# Nanobody variants against a putative pterin-4-alpha-carbinolamine dehydratase

Target, a putative pterin-4-alpha-carbinolamine dehydratase from Sphingomonadaceae: MTALNDRELTAHLNSLPAWRHDAERKALHRRLSFATFADALAAMVRIGIEADKADHHPEWTNVYDRLDIWLTTHDVNGVTVRDIALARAIDAMFPA

Starting nanobody, numbered sequentially along the chain: EVQLLESGGGEVQPGGSLRLSCAASGFTFSSYGMSWYRQAPGKQREWVSTITSGGPTKYAESVKGRFTISRDNAKNTLYLQMSSLRAEDTAVYYCARGSAYVIVTDPGLVSVWGQGTLVTVKP

Co-folded model of the target and the binder:
Amino acid sequence: MTALNDRELTAHLNSLPAWRHDAERKALHRRLSFATFADALAAMVRIGIEADKADHHPEWTNVYDRLDIWLTTHDVNGVTVRDIALARAIDAMFPA
Amino acid sequence: EVQLLESGGGEVQPGGSLRLSCAASGFTFSSYGMSWYRQAPGKQREWVSTITSGGPTKYAESVKGRFTISRDNAKNTLYLQMSSLRAEDTAVYYCARGSAYVIVTDPGLVSVWGQGTLVTVKP
Repeated sequence: MTALNDRELTAHLNSLPAWRHDAERKALHRRLSFATFADALAAMVRIGIEADKADHHPEWTNVYDRLDIWLTTHDVNGVTVRDIALARAIDAMFPA
Repeated sequence: EVQLLESGGGEVQPGGSLRLSCAASGFTFSSYGMSWYRQAPGKQREWVSTITSGGPTKYAESVKGRFTISRDNAKNTLYLQMSSLRAEDTAVYYCARGSAYVIVTDPGLVSVWGQGTLVTVKP
């Protein structure tokens, strides 16, 4: 499994408008905002369950009603198709 | 098929009040979050407020304490109660459909818009 090059990454990102490439973290990044902390926590539970099924887990930070999610594949120090797949699953659960 | 139709705009004096409505059709209204945006002349469309499908609300800082978003799921209608109106609130106000729980403020991520209703606050 190899990291996506810039052309491949750009192609995938065209279908993921809520996500951006974070070059510093070498990751896909999406900020989810919720009306309440309870909604943010519930989202983390749903995403966590899907991540565990896929055996691919996000790096994330929650502050009150905000959830920042970074998806990266540490083995290759970059974004792979596994990150893309999880990003799509998150978008299906929490469409923009 | 999916339609959002705003109403209730008009002219009002500074400090006045208006109530906007948005009639929704073509989808299960109670399953979606709903938002208001506004666009002043020459400006980009900006997020005003969101109410999630569960009821919790969020507001842009510029309107917090003056505007109240609400919904009536039985009537498939979204509302915006505006009070303490100021000249800078003059804009076309748009109803937007969102997700059930996520607050989306970027208008580029909105897939369903209404046609808008003009609110003019006279100087």

All structures and binding changes described here were predicted by computer rather than measured in the lab.

Trial 1. The I103L/V104W variant was predicted to bind less well than the starting design. In the binder's CDR3 loop, Ile103 had formed a backbone-to-backbone hydrogen bond with target Ser33 and packed against Ser33, Phe34 and Ala35, while binder Val104 rested on target Ala96. The variant had no reliable modelled pose. Either leucine's different branching or tryptophan's bulk could have spoiled the fit, and neither mutation was kept.

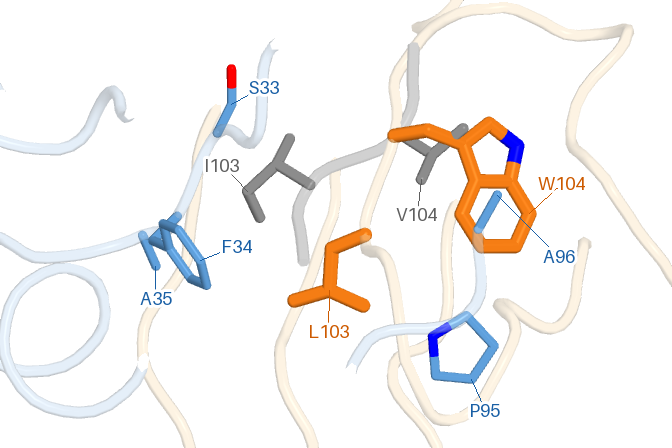
I103L/V104W overlaid on the earlier pose, with old side chains in gray, new ones in orange, and target Ser33, Phe34, Ala35, Pro95 and Ala96 in blue. Dashes in these pictures mark polar contacts in a single prediction; the description keeps to bonds found in a majority of the models.

Trial 2. In the predictions, V102I appeared to compromise binding relative to the starting design. Val102 in CDR3 had sat against a hydrophobic patch formed by target Leu32, Phe34 and Phe94. Isoleucine offered similar chemistry with one more carbon, yet the variant could not be placed with confidence, leaving the cause unclear. Valine stayed.

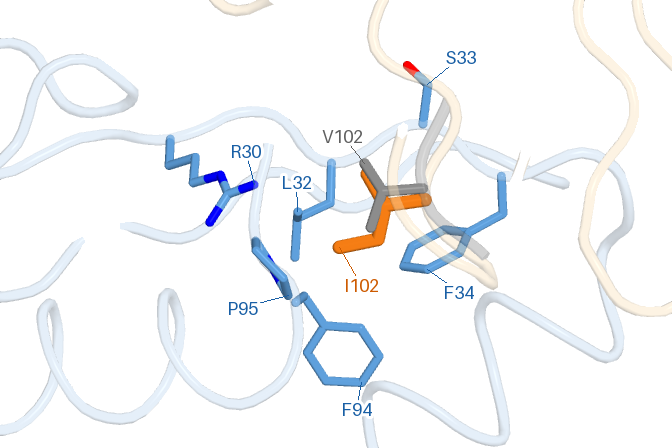
V102I overlaid on the earlier pose, near target Leu32, Phe34 and Phe94.

Trial 3. With V102I/I103V, predicted binding moved downward from the starting design. No dependable pose showed what became of the contacts with target Phe94 and the stretch from Leu32 to Ala35. Since V102I had been unfavorable alone, the effect of shortening binder Ile103 remained unknown. The pair was dropped.

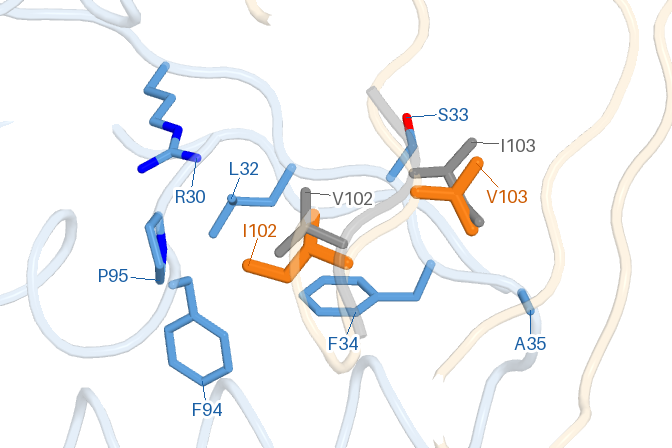
V102I/I103V overlaid on the earlier pose, beside target Leu32, Ser33, Phe34, Ala35 and Phe94.

Trial 4. The S99A/T105E variant was predicted to associate with the target far more readily than the starting design. Ser99 in CDR3 had packed against target Pro95 and hydrogen-bonded to its backbone, whereas Ala99 rested on Ala96, the target's last residue. Binder Thr105 had lacked a steady contact, and Glu105 only grazed target Ser33. Binder Pro56 and Val102 lost their packing on target Thr36 and Leu32, respectively. A small nonpolar group may have suited the target's tail better than a hydroxyl, which is costly to remove from water, but the gain could not be assigned to either mutation. Both were carried forward in the best design so far.

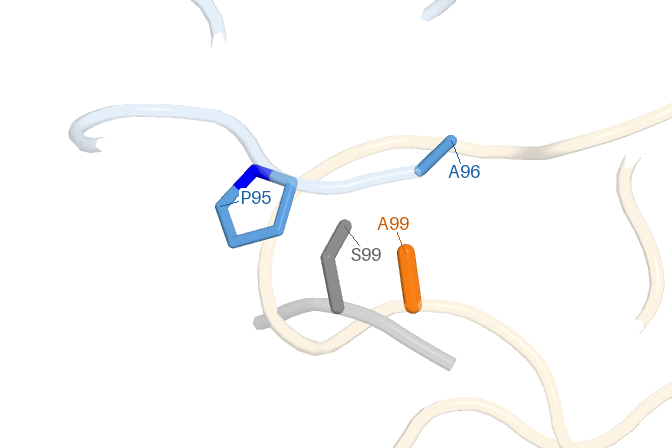
S99A beside target Pro95 and Ala96.

Trial 5. With the best design so far as the baseline, P56Y/I103L sharply lowered predicted affinity. Pro56 in CDR2 had only brushed target Ala35, while binder Ile103 lay along target Ser33 to Ala35. The variant gave no trustworthy pose and was discarded. Leucine at 103 had now appeared in two unfavorable pairs, which cast suspicion on it without isolating its effect.

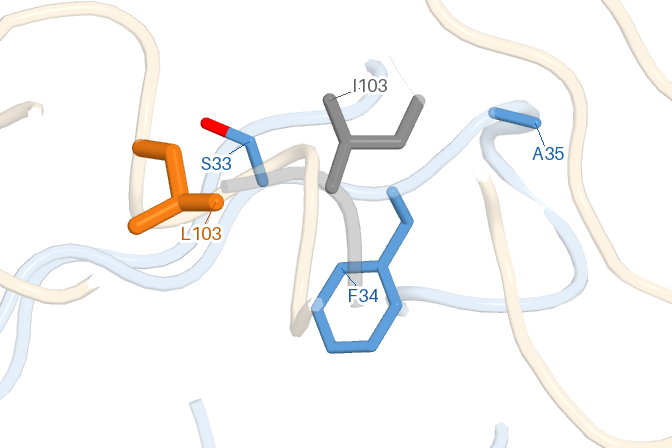
I103L overlaid on the earlier pose, along target Ser33, Phe34 and Ala35.

Trial 6. D106R, compared with the best design so far, was predicted to reduce affinity greatly. Asp106 in CDR3 had been just within reach of target Arg20. The mutation would put a positive charge where a negative one had faced that arginine, so repulsion was a plausible cause, although no reliable pose confirmed it. Aspartate was retained.

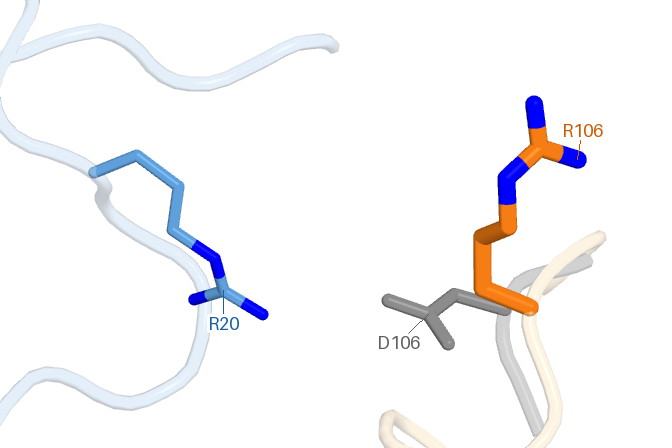
D106R overlaid on the earlier pose, near target Arg20.

Trial 7. Predicted binding for A99V was far worse than that of the best design so far. The methyl group of binder Ala99 had lain against target Ala96, and with valine the complex could not be modelled confidently. A side chain branching so close to the backbone may have been too wide for this spot. Alanine stayed.

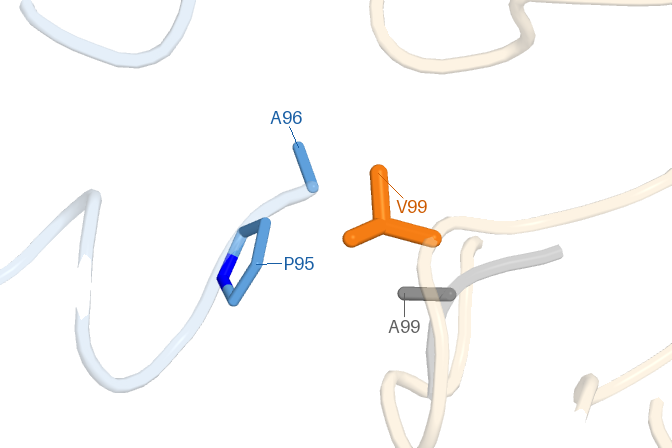
A99V overlaid on the earlier pose, next to target Pro95 and Ala96.

Trial 8. As modelled, A99G/V102Y appeared to weaken binding severely relative to the best design so far. Binder Gly99 held no steady contact where alanine had met target Ala96. Binder Tyr102 kept valine's packing on target Phe34 and Phe94, added Pro95, and hydrogen-bonded to the backbones of Phe94 and Pro95. Binder Pro56 also regained target Thr36, but binder Val104 and Leu109 both lost target Ala96. The loss of packing around that terminal residue may have outweighed the new contacts, and the pair was set aside.

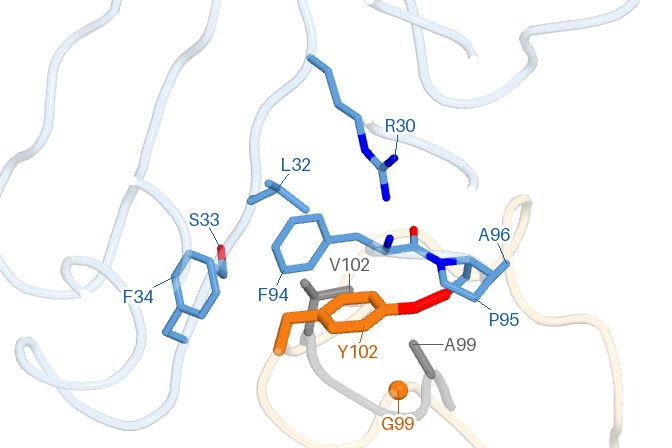
A99G/V102Y with target Phe34, Phe94, Pro95 and Ala96.

Trial 9. With E105D/L109F, predicted binding fell far below that of the best design so far. Leu109 in CDR3 had bridged target Pro17, Ala18 and Ala96, while binder Glu105 made only a glancing contact with target Ser33. A rigid aromatic ring might have fitted leucine's site poorly, but with two mutations and no credible pose, the cause stayed open. Neither was kept.

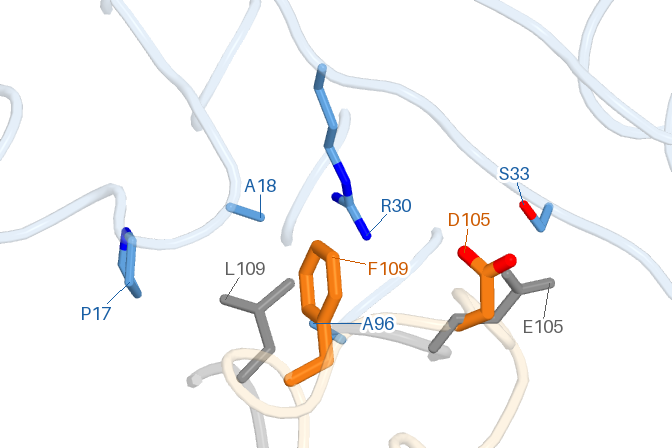
E105D/L109F overlaid on the earlier pose, with target Pro17, Ala18, Ser33 and Ala96.

Trial 10. The V102Y variant was predicted to associate about as readily as the best design so far. Where valine had packed against target Phe34 and Phe94, tyrosine also reached Leu32, Pro95 and Ala96 and hydrogen-bonded to Arg30. Binder Glu105 gained packing and a hydrogen bond with target Ser33, while binder Val104 and Leu109 again lost target Ala96. Gains and losses seemed to cancel, and valine was retained. This result pointed to A99G as the likelier liability in trial 8.

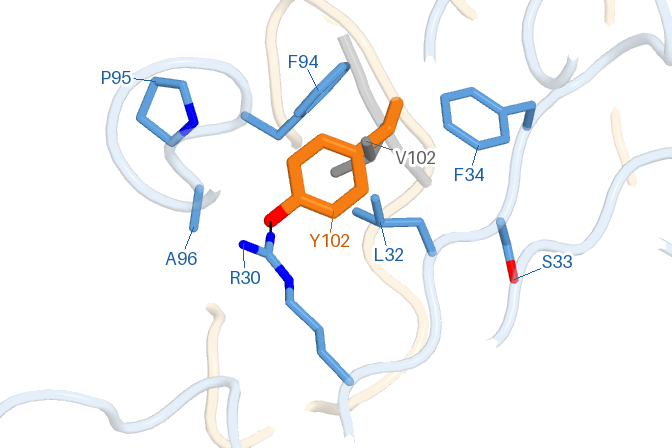
V102Y among target Arg30, Leu32, Phe34, Phe94, Pro95 and Ala96.

Trial 11. Taking the best design so far as the baseline, I103D lowered computed affinity by a large margin. Aspartate could in principle preserve the backbone hydrogen bond to target Ser33, but its short, charged side chain was probably a poor substitute for isoleucine against target Phe34 and Ala35. No convincing pose emerged, and the mutation was dropped.

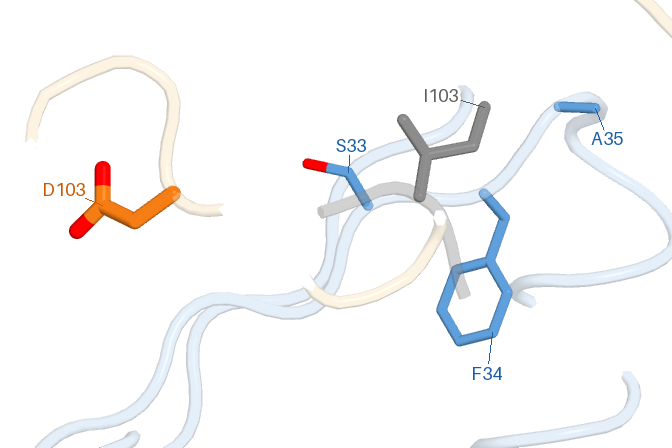
I103D overlaid on the earlier pose, beside target Ser33, Phe34 and Ala35.

Trial 12. P56I, compared with the best design so far, was predicted to enhance affinity. Proline had scarcely reached target Ala35, whereas isoleucine packed against it, and binder Ile103 gave up its own contact with that residue. The longer hydrophobic side chain may have let CDR2 cover this target loop more effectively. P56I joined S99A/T105E in the best design so far.

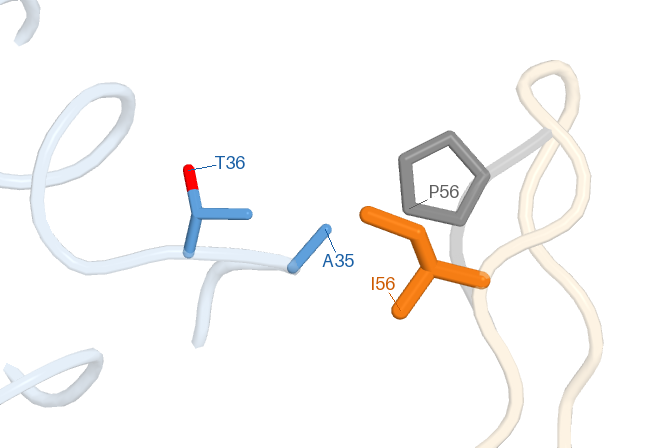
P56I next to target Ala35 and Thr36.

Trial 13. Predicted binding for I56V/A99T was much poorer than that of the best design so far. Binder Val56 still packed against target Ala35, and binder Thr99 kept target Ala96 while adding a hydrogen bond to the Pro95 backbone. Binder Val102 exchanged target Phe34 for Leu32, and binder Ile103 regained target Ala35. These contacts partly echoed those of the starting design, suggesting that a hydroxyl at 99 held CDR3 in a less favorable arrangement, though I56V could also have contributed. Both mutations were discarded.

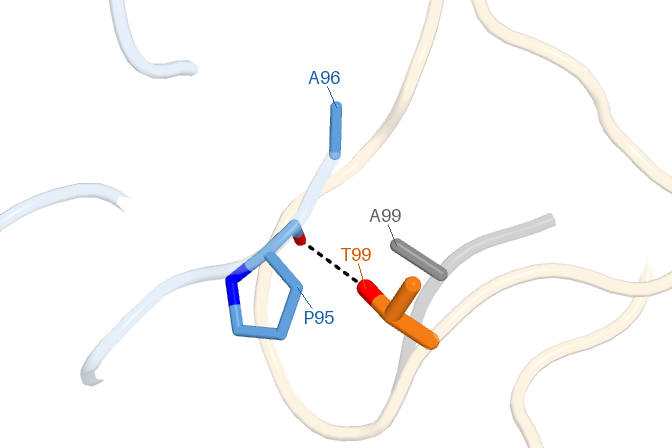
A99T beside target Pro95 and Ala96.

Trial 14. In the predictions, I103Y appeared to compromise binding heavily relative to the best design so far. Binder Ile103 had packed against target Ser33 and Phe34, and the variant could not be positioned reliably. A bulky ring may have hindered the close approach needed for the backbone hydrogen bond to Ser33. Isoleucine stayed.

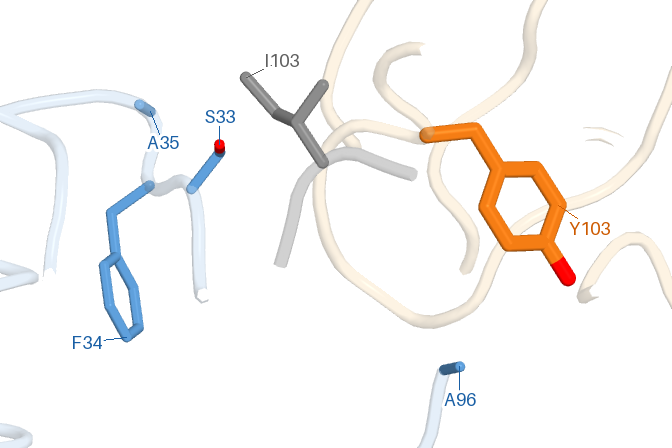
I103Y overlaid on the earlier pose, near target Ser33, Phe34, Ala35 and Ala96.

Trial 15. With I103T, predicted binding dropped steeply from that of the best design so far. Threonine branches like isoleucine but is smaller and polar, and it gave no dependable pose along target Ser33 and Phe34. Branching alone therefore seemed insufficient without isoleucine's hydrophobic surface. The mutation was not kept.

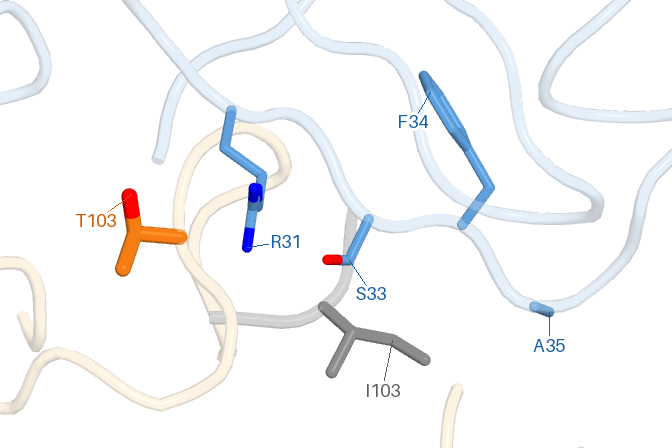
I103T overlaid on the earlier pose, with target Arg31, Ser33, Phe34 and Ala35.

Trial 16. The A100K variant was predicted to associate more readily than the best design so far. Neither alanine nor lysine at this CDR3 position made a steady contact with the target, so the contacts did not explain the gain. A100K was carried forward.

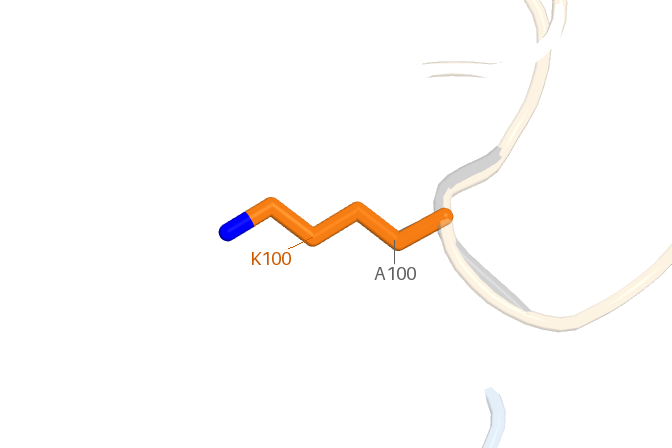
A100K, with no target residue close enough to be drawn.

Trial 17. Against the best design so far, A99G greatly lowered predicted affinity. Binder Ala99 had packed against target Ala96, whereas glycine only skimmed Pro95 and Ala96. Removing the methyl group probably cost packing and may have loosened the loop, consistent with trial 8. Alanine was retained.

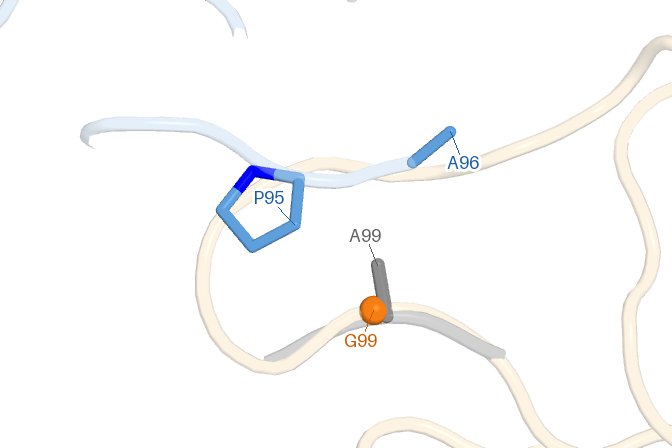
A99G near target Pro95 and Ala96.

The best design overall carried P56I/S99A/A100K/T105E and was predicted to bind far better than the start, with a confidently modelled interface.

Final nanobody: EVQLLESGGGEVQPGGSLRLSCAASGFTFSSYGMSWYRQAPGKQREWVSTITSGGITKYAESVKGRFTISRDNAKNTLYLQMSSLRAEDTAVYYCARGAKYVIVEDPGLVSVWGQGTLVTVKP

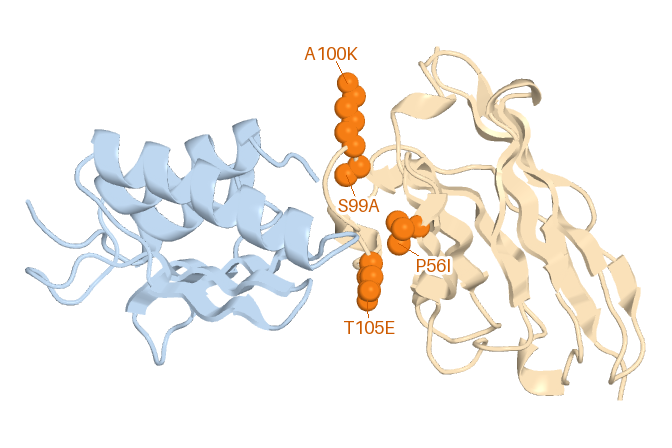
The final complex, with the target in pale blue, the binder in pale orange and the P56I/S99A/A100K/T105E side chains as orange spheres.

The predictions favored a largely hydrophobic CDR3 fitted against target Ser33 and Phe34 and the tail from Phe94 to Ala96. Binder position 103 did best with isoleucine, which combined a backbone hydrogen bond to target Ser33 with nonpolar packing. Position 99 did best with alanine, which met target Ala96 along with binder Val104 and Leu109, the latter also reaching target Pro17 and Ala18. Binder Tyr101 lay against target Phe94, and binder Val102 against both Phe34 and Phe94. Around this core, the favored design placed isoleucine at 56 against target Ala35 and paired opposite charges in salt bridges, binder Lys58 with target Asp65 and binder Asp106 with target Arg20. Lysine at 100 helped for no visible reason, while glutamate at 105 was never assessed alone.

The predictions argued against glycine or valine at binder position 99, aspartate, threonine or tyrosine at 103, and arginine at 106. At 102, isoleucine was unfavorable and tyrosine brought no net gain despite its added contacts. Overall, they favored closely fitting nonpolar side chains and complementary charges over extra hydrogen bonds gained at the expense of existing packing.